# Mutating a minibinder against a bacterial antibiotic biosynthesis monooxygenase

The surface covered by the binder was a largely helical patch on a bacterial antibiotic biosynthesis monooxygenase, where charged side chains lay among prolines, alanines and leucines. All structures and binding effects described here came from computer prediction, not from experiment.

Target sequence: MIARVWRGWTAPDDADRYERLLRTEILPDIAAQSGEGFRGAAVYRRPDGDDVAFMTVLRFASMDAVRRFVGTDPQEAHVPPAARALLRRFEDEAAHYDVVVDNREQ

Starting binder sequence: NEKFDFEAARELLKNASVEELARLFIENFNPEESEDYYYVFSYYFVKQARRENPGVSEDEALEMFQRLAREVAEEHGLLEEFDELRRKIEAKR

Here is the predicted structure of the unmutated complex.
Amino acid sequence: MIARVWRGWTAPDDADRYERLLRTEILPDIAAQSGEGFRGAAVYRRPDGDDVAFMTVLRFASMDAVRRFVGTDPQEAHVPPAARALLRRFEDEAAHYDVVVDNREQ
Amino acid sequence: NEKFDFEAARELLKNASVEELARLFIENFNPEESEDYYYVFSYYFVKQARRENPGVSEDEALEMFQRLAREVAEEHGLLEEFDELRRKIEAKR
């Protein structure tokens, strides 16, 4: 199990709009496109200075599933233009972690 | 003003042509919701534009959305409202 972690930051006035776009359009789209290799998502937000930080955690069965999702170098961020327009800044790369403990599914 | 039901329309939006997406955006133009609608409709438009023409970059597709939406806005008598929305979005950058 792989966790793909990526962070972006919005202005405060755009935070709710970005969250809605993730919840209603982007994440459902990722789930539909990725098929069985996708295991779910979690999104966290917090105030961060003058910005609102978002951390998106996508879970995949394997690195092969990640490569099928990205279609390119797995470290490369996949940022739709609509999301990019709402982000003041974001990480150029996504980080991948082996999921070694996950007790949330209970 | 009634809000556009994106959840009910999701399959329509996923399968709509670029012309249909621009039309739906303007036909459902709501001044109070126009920023949200802009981002959602442009999301679907960029995906569809690149499906129709894989050689188009995401930035080129977004420019296409703005041009086509402006043409449709003019046909619907909403040109000033659309141009105001564009200025509002650009001022936030």

The starting design, which could not be placed reliably on the target, served as the first reference. Each trial mutated the reference, and mutations were carried forward only when predicted binding improved.

## Trial 1: R10D/E35V/K47R

Computed binding went down with R10D/E35V/K47R. The mutations reversed a charge in binder helix 1 and, in helix 3, removed an acid and exchanged one base for another. Neither design had a dependable pose, so contacts could not explain the decline.

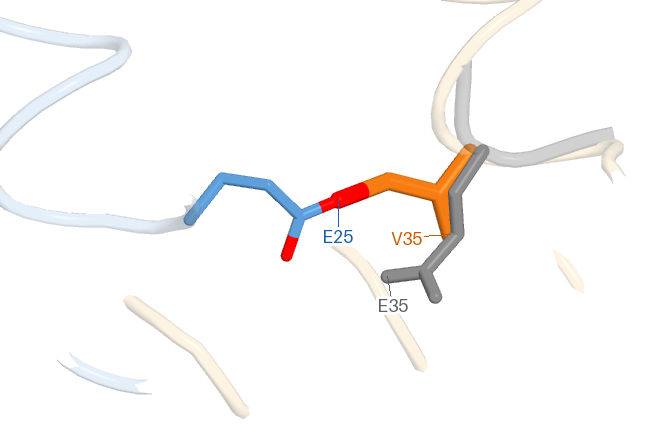
E35V near target Glu25, with the old binder overlaid on the new pose, the old side chain gray, the new one orange and the target residue blue. Throughout, dashed lines are the polar contacts of just the one model drawn; the text follows the consensus of the predictions, so the two can differ.

## Trial 2: A16G

A16G was predicted to be strongly beneficial and became the reference. The binder now adopted a credible pose, although Gly16, in a loop, made no consistent target contact. Glycine allows backbone angles that alanine disfavors, which may have helped the helices settle.

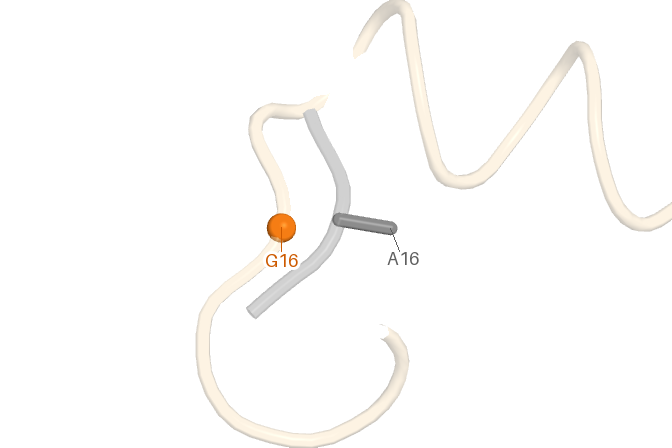
A16G, with no target residue near enough to draw.

## Trial 3: R10K/Y39L/E58D

With R10K/Y39L/E58D, computed binding went up, and all three mutations were kept. Lys10 preserved the salt bridge to target Glu25. Leu39, in helix 3, lay against target Arg17, Ala82 and Leu86, giving up tyrosine's contact with Ala85. Asp58, in helix 4, stayed on target Pro81 but lost a salt bridge to Arg84. Leucine may have fitted its largely nonpolar site better, though its contribution was not isolated.

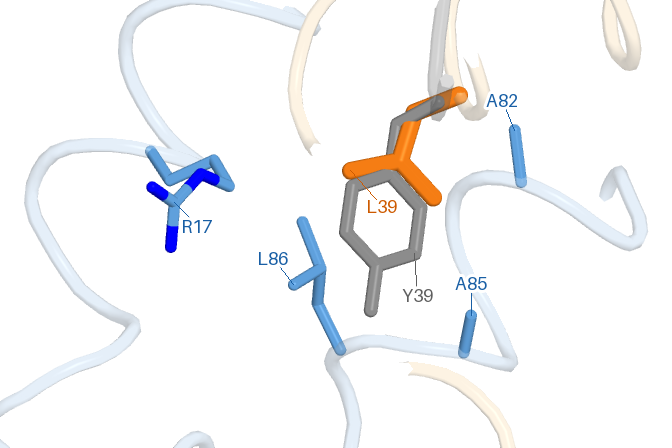
Y39L beside target Arg17, Ala82, Ala85 and Leu86.

## Trial 4: L39A/V40L

L39A/V40L sent computed binding sharply down. Ala39 only grazed the target residues that leucine had covered, while Leu40 rested on target Glu25 as valine had. Lost nonpolar packing at position 39 seemed the likelier cause.

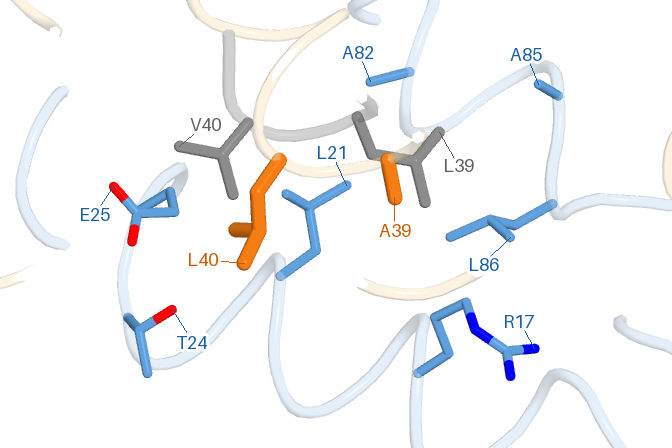
L39A/V40L among target residues including Arg17, Glu25, Ala82 and Leu86.

## Trial 5: E7A/K10E/E35R

E7A/K10E/E35R was predicted to be deleterious. Ala7 removed an acid from beside target Glu25, but Glu10 forfeited the salt bridge to that residue. Arg35 paired with target Asp14 while bringing positive charge near target Arg17, formerly Glu35's partner. The electrostatic losses apparently outweighed the gains.

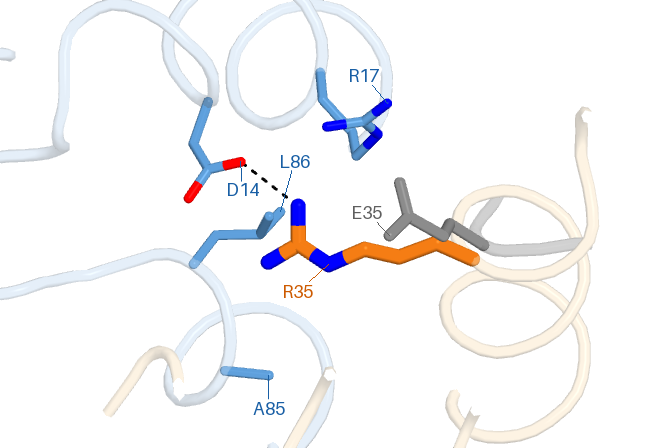
E35R with target Asp14, Arg17, Ala85 and Leu86.

## Trial 6: L39V/S42F

After L39V/S42F, computed binding went down. Val39 exchanged target Ala82 for Leu21, and Phe42 covered target Pro81 and Ala82, where serine had hardly reached. The added packing brought no net benefit, and the contacts left the reason unclear.

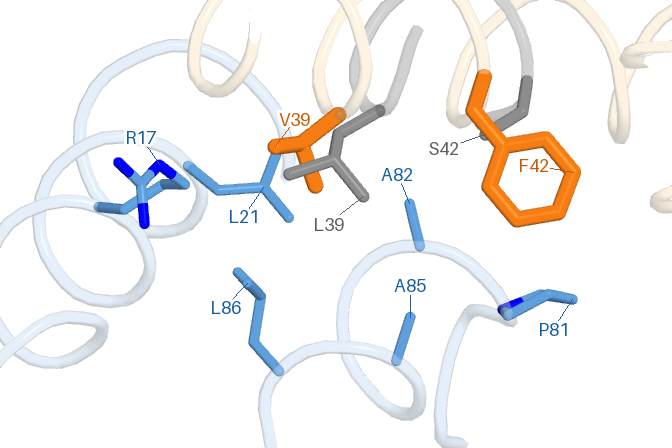
L39V/S42F near target Arg17, Leu21, Pro81, Ala82 and Leu86.

## Trial 7: F6Y/K47R/R93Y

The prediction for F6Y/K47R/R93Y was deleterious. Tyr6, like phenylalanine, only brushed target Glu25. Arg47 kept the salt bridge to target Asp29 but lost the hydrogen bond to Gln33, which binder Arg51 picked up. Loop position 93, previously free of the target, now hydrogen-bonded to its Asp14 and Arg17 and touched its Ala85 and Leu86. These changes, mostly gains, did not explain the result.

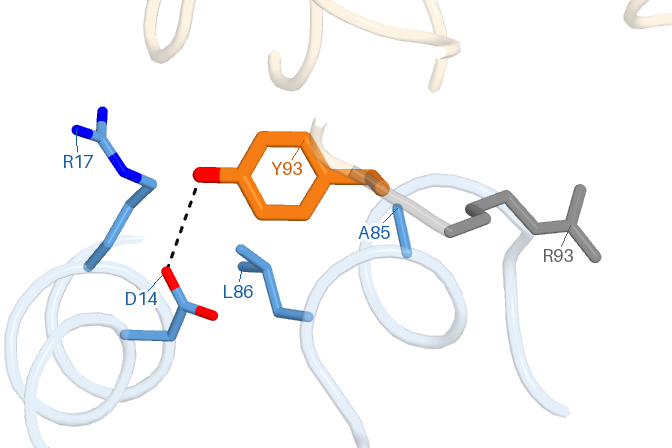
R93Y near target Asp14, Arg17, Ala85 and Leu86, with the old binder overlaid on the new pose.

## Trial 8: K14E/D59L

Computed binding fell steeply with K14E/D59L. In helix 1, a lysine that had skimmed target Ala32 became an acid close to target Asp29. In helix 4, Leu59 abolished a salt bridge to target Arg84. Both the repulsion and the lost pairing may have contributed.

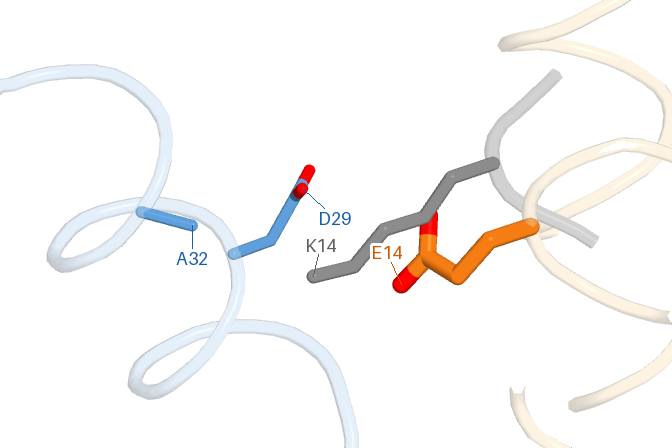
K14E beside target Asp29 and Ala32.

## Trial 9: L39Y/D58E/R86M

L39Y/D58E/R86M brought computed binding down. The restored Tyr39 touched target Ala85 instead of Ala82, Glu58 remained on target Pro81, and binder position 86 stayed out of contact. This was consistent with a preference for leucine at position 39.

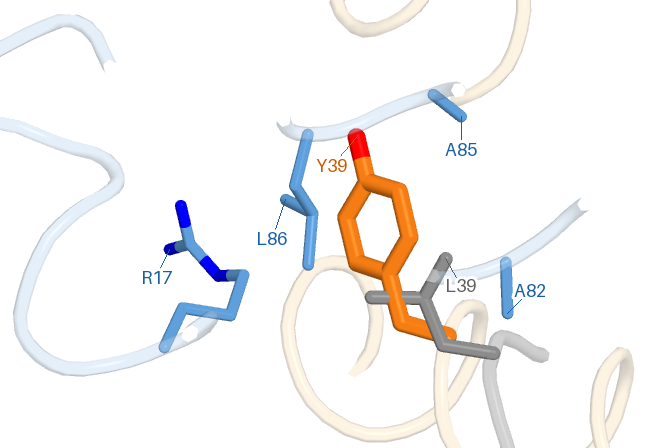
L39Y against target Arg17, Ala82, Ala85 and Leu86.

## Trial 10: K14Q/L39Y/R50K

K14Q/L39Y/R50K was predicted to be deleterious. Gln14 lightly touched target Asp29, and position 50 had no lasting contact in either form. Tyr39 retained all of leucine's partners and added target Ala85, so any penalty there probably concerned shape rather than reach.

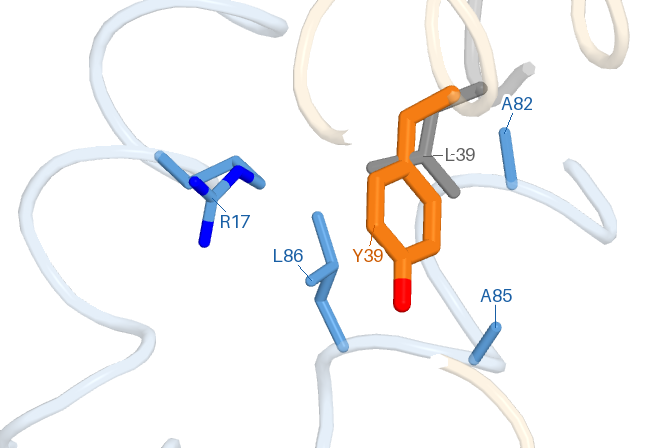
L39Y with target Arg17, Ala82, Ala85 and Leu86.

## Trial 11: E7N/Y43D/Y44R

E7N/Y43D/Y44R drove computed binding far down, leaving no reliable pose. In helix 3, Tyr43 had lain against target Ile26, Asp29 and Pro80 and hydrogen-bonded to Asp29, while Tyr44 had both packed against and hydrogen-bonded to target Glu25. Losing both rings, and introducing an acid where Asp29 had been contacted, probably mattered more than neutralizing binder Glu7.

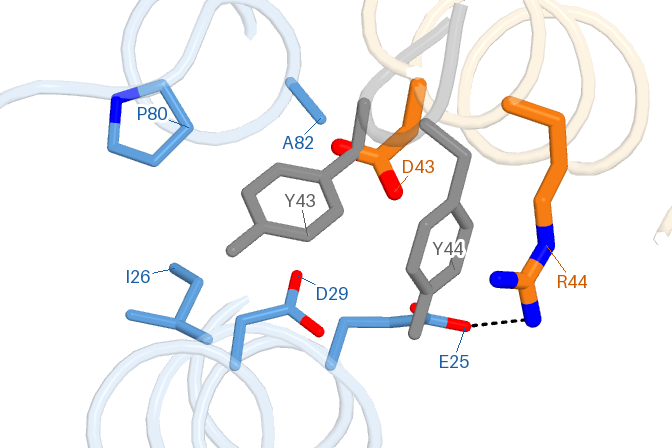
Y43D/Y44R with target Glu25, Ile26, Asp29, Pro80 and Ala82.

## Trial 12: V40A/K47S

V40A/K47S was predicted to be strongly deleterious. Ala40 still touched target Glu25. Ser47 retained the hydrogen bond to target Gln33 but lost lysine's packing and salt bridge with Asp29, suggesting that length and positive charge mattered here.

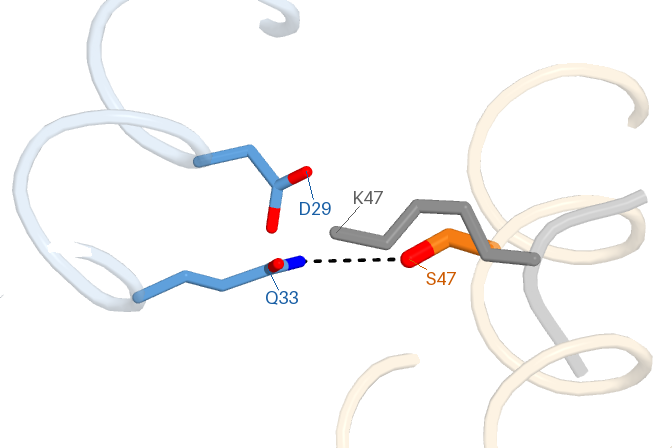
K47S beside target Asp29 and Gln33.

## Trial 13: K14Q/E35W

Computed binding went up with K14Q/E35W, which became the reference. Gln14 hydrogen-bonded to target Asp29, replacing a glancing contact with Ala32, and binder Tyr44 also reached Asp29. Trp35 gave up the salt bridge to target Arg17 but lay against both Arg17 and Ala85. A broad aromatic ring suits arginine's flat charged group, although either mutation could have supplied the gain.

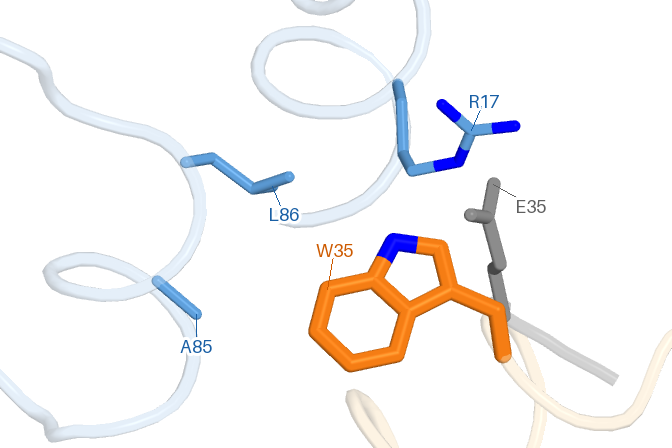
E35W near target Arg17, Ala85 and Leu86.

## Trial 14: Q14K/L39Y

With Q14K/L39Y, computed binding went down sharply. Lys14 lost the hydrogen bond to target Asp29. Tyr39 traded target Ala82 for Ala85, which binder Trp35 no longer touched, so the two large rings may have competed for space.

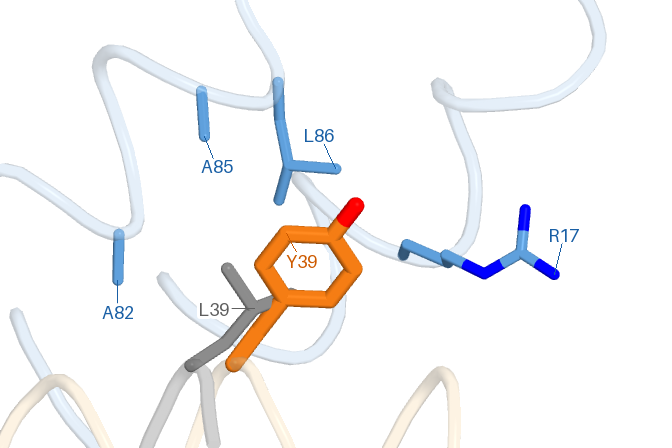
L39Y among target Arg17, Ala82, Ala85 and Leu86.

## Trial 15: S34A/L39Y/L62M

A strongly deleterious effect was predicted for S34A/L39Y/L62M. Position 34 remained out of contact, and Met62 kept leucine's place on target Pro81. Tyr39 again missed target Ala82, while binder Gln14 and Tyr44 lost their contacts with target Asp29. The bulkier residue at position 39 may have shifted the wider interface.

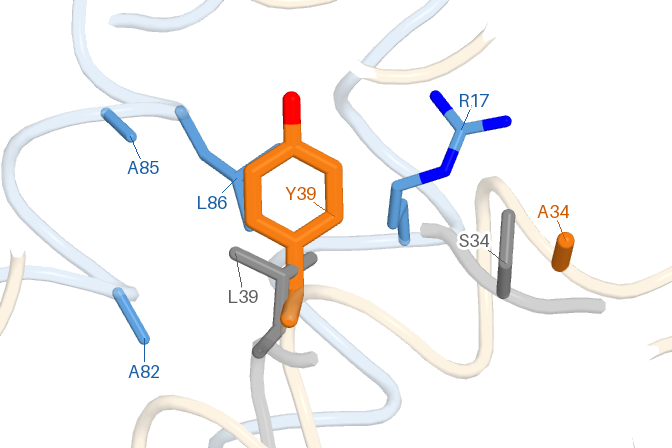
S34A/L39Y with target Arg17, Ala82, Ala85 and Leu86.

## Trial 16: K10R/Y43I/K47H

K10R/Y43I/K47H took computed binding far down. Arg10 maintained the salt bridge to target Glu25. Ile43, however, abandoned tyrosine's partners for target Glu25 and Ala82, and His47 made no salt bridge to target Asp29. Binder Gln14 and Tyr44 also released Asp29, making the loss of this cluster a plausible cause.

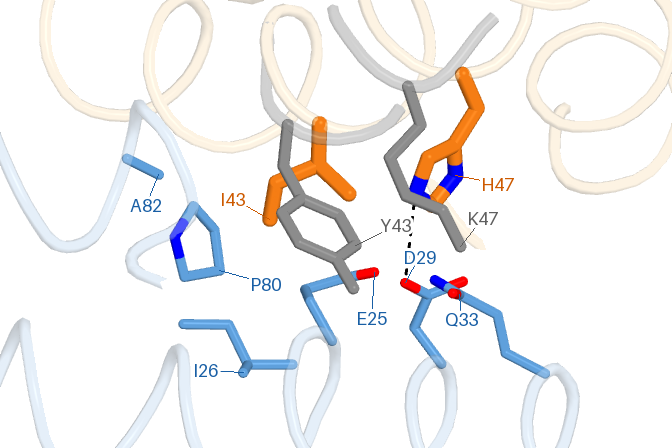
Y43I/K47H near target Glu25, Ile26, Asp29, Gln33 and Pro80.

## Trial 17: K10E/L39F/L62A

K10E/L39F/L62A was predicted to be highly deleterious, and the binder could no longer be placed with confidence. The mutations reversed the charge that had paired with target Glu25, enlarged the side chain on target Ala82 and Leu86, and shortened one on target Pro81. Their effects could not be separated.

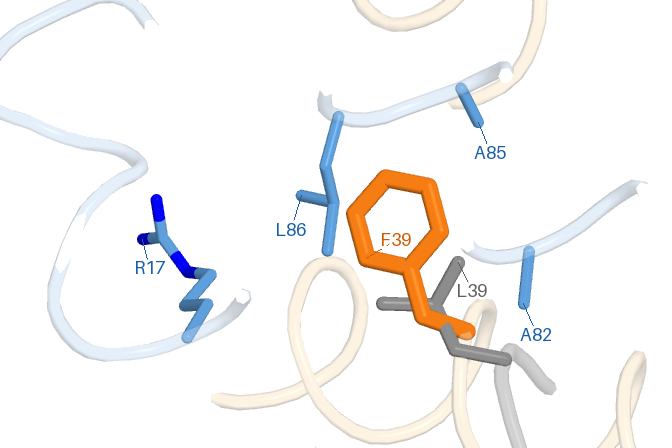
L39F with target Arg17, Ala82, Ala85 and Leu86.

## Trial 18: L62M

L62M was predicted to be neutral and was not kept. Methionine, similarly sized and nonpolar, rested on target Pro81 as leucine had. This made it an unlikely cause of the decline in trial 15.

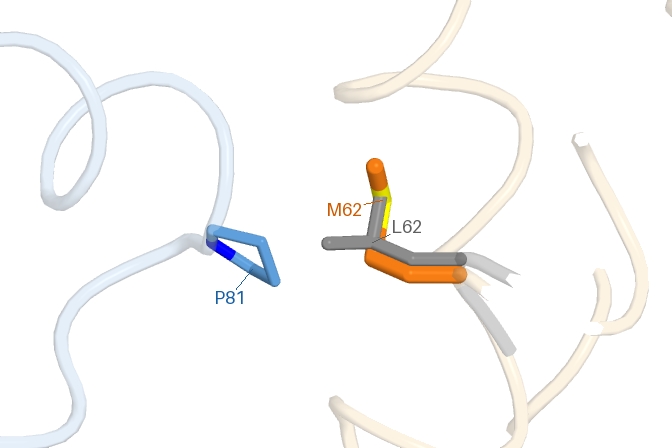
L62M beside target Pro81.

## Trial 19: R23E

Computed binding went up with R23E, and the mutation was retained. Neither side chain at this helix 2 position made stable target contact. Elsewhere, binder Asn15 gained a hydrogen bond to target Gln33, and binder Trp35 reached target Leu86. Binder Gln14 exchanged its hydrogen bond to target Asp29 for packing, and binder Asp36 stopped packing against target Arg17. The benefit was presumably indirect.

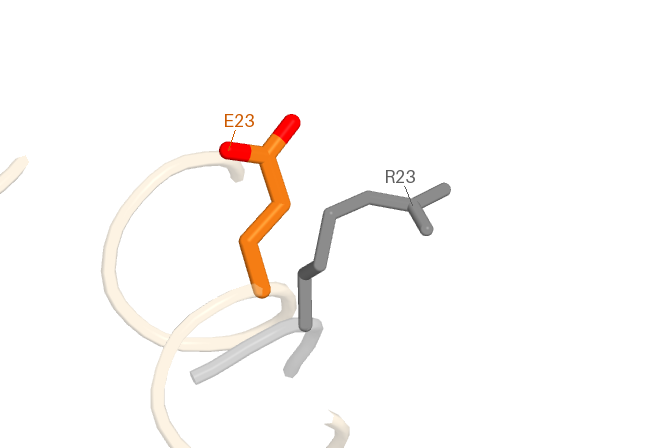
R23E, with no target residue close enough to show.

## What the target wanted from a binder

The best design came from trial 19 and carried R10K/K14Q/A16G/R23E/E35W/Y39L/E58D. Its interface was confidently modelled, and its computed binding was far above that of the start.

Final binder sequence: NEKFDFEAAKELLQNGSVEELAELFIENFNPEESWDYYLVFSYYFVKQARRENPGVSDDEALEMFQRLAREVAEEHGLLEEFDELRRKIEAKR

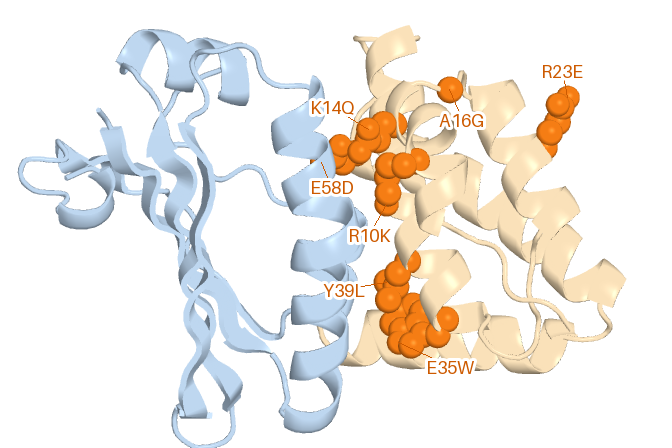
The final complex, with the target pale blue, the binder pale orange and side chains that differ from the start as orange spheres.

The predictions favored an interface carried by binder helix 3. Tyr43 and Tyr44 supplied both rings and hydrogen bonds to target Asp29 and Glu25, while the long, positive Lys47 and, from helix 1, Lys10 paired with those acids. Neutral Gln14 lay alongside. Around target Arg17 and Leu86, the preferred arrangement was a medium-sized aliphatic Leu39 beside an aromatic Trp35, with binder Asp36 pairing with target Arg17 and Arg20. Target Pro81 accepted either leucine or methionine from binder position 62. The only gains isolated to single mutations, A16G and R23E, lay outside the contact surface.

The predictions disfavored designs with acids at binder positions 10, 14 or 43, smaller or aromatic residues at 39, replacements for the paired tyrosines, or shorter side chains at 47. Because these mutations came in combinations, each preference remained an inference.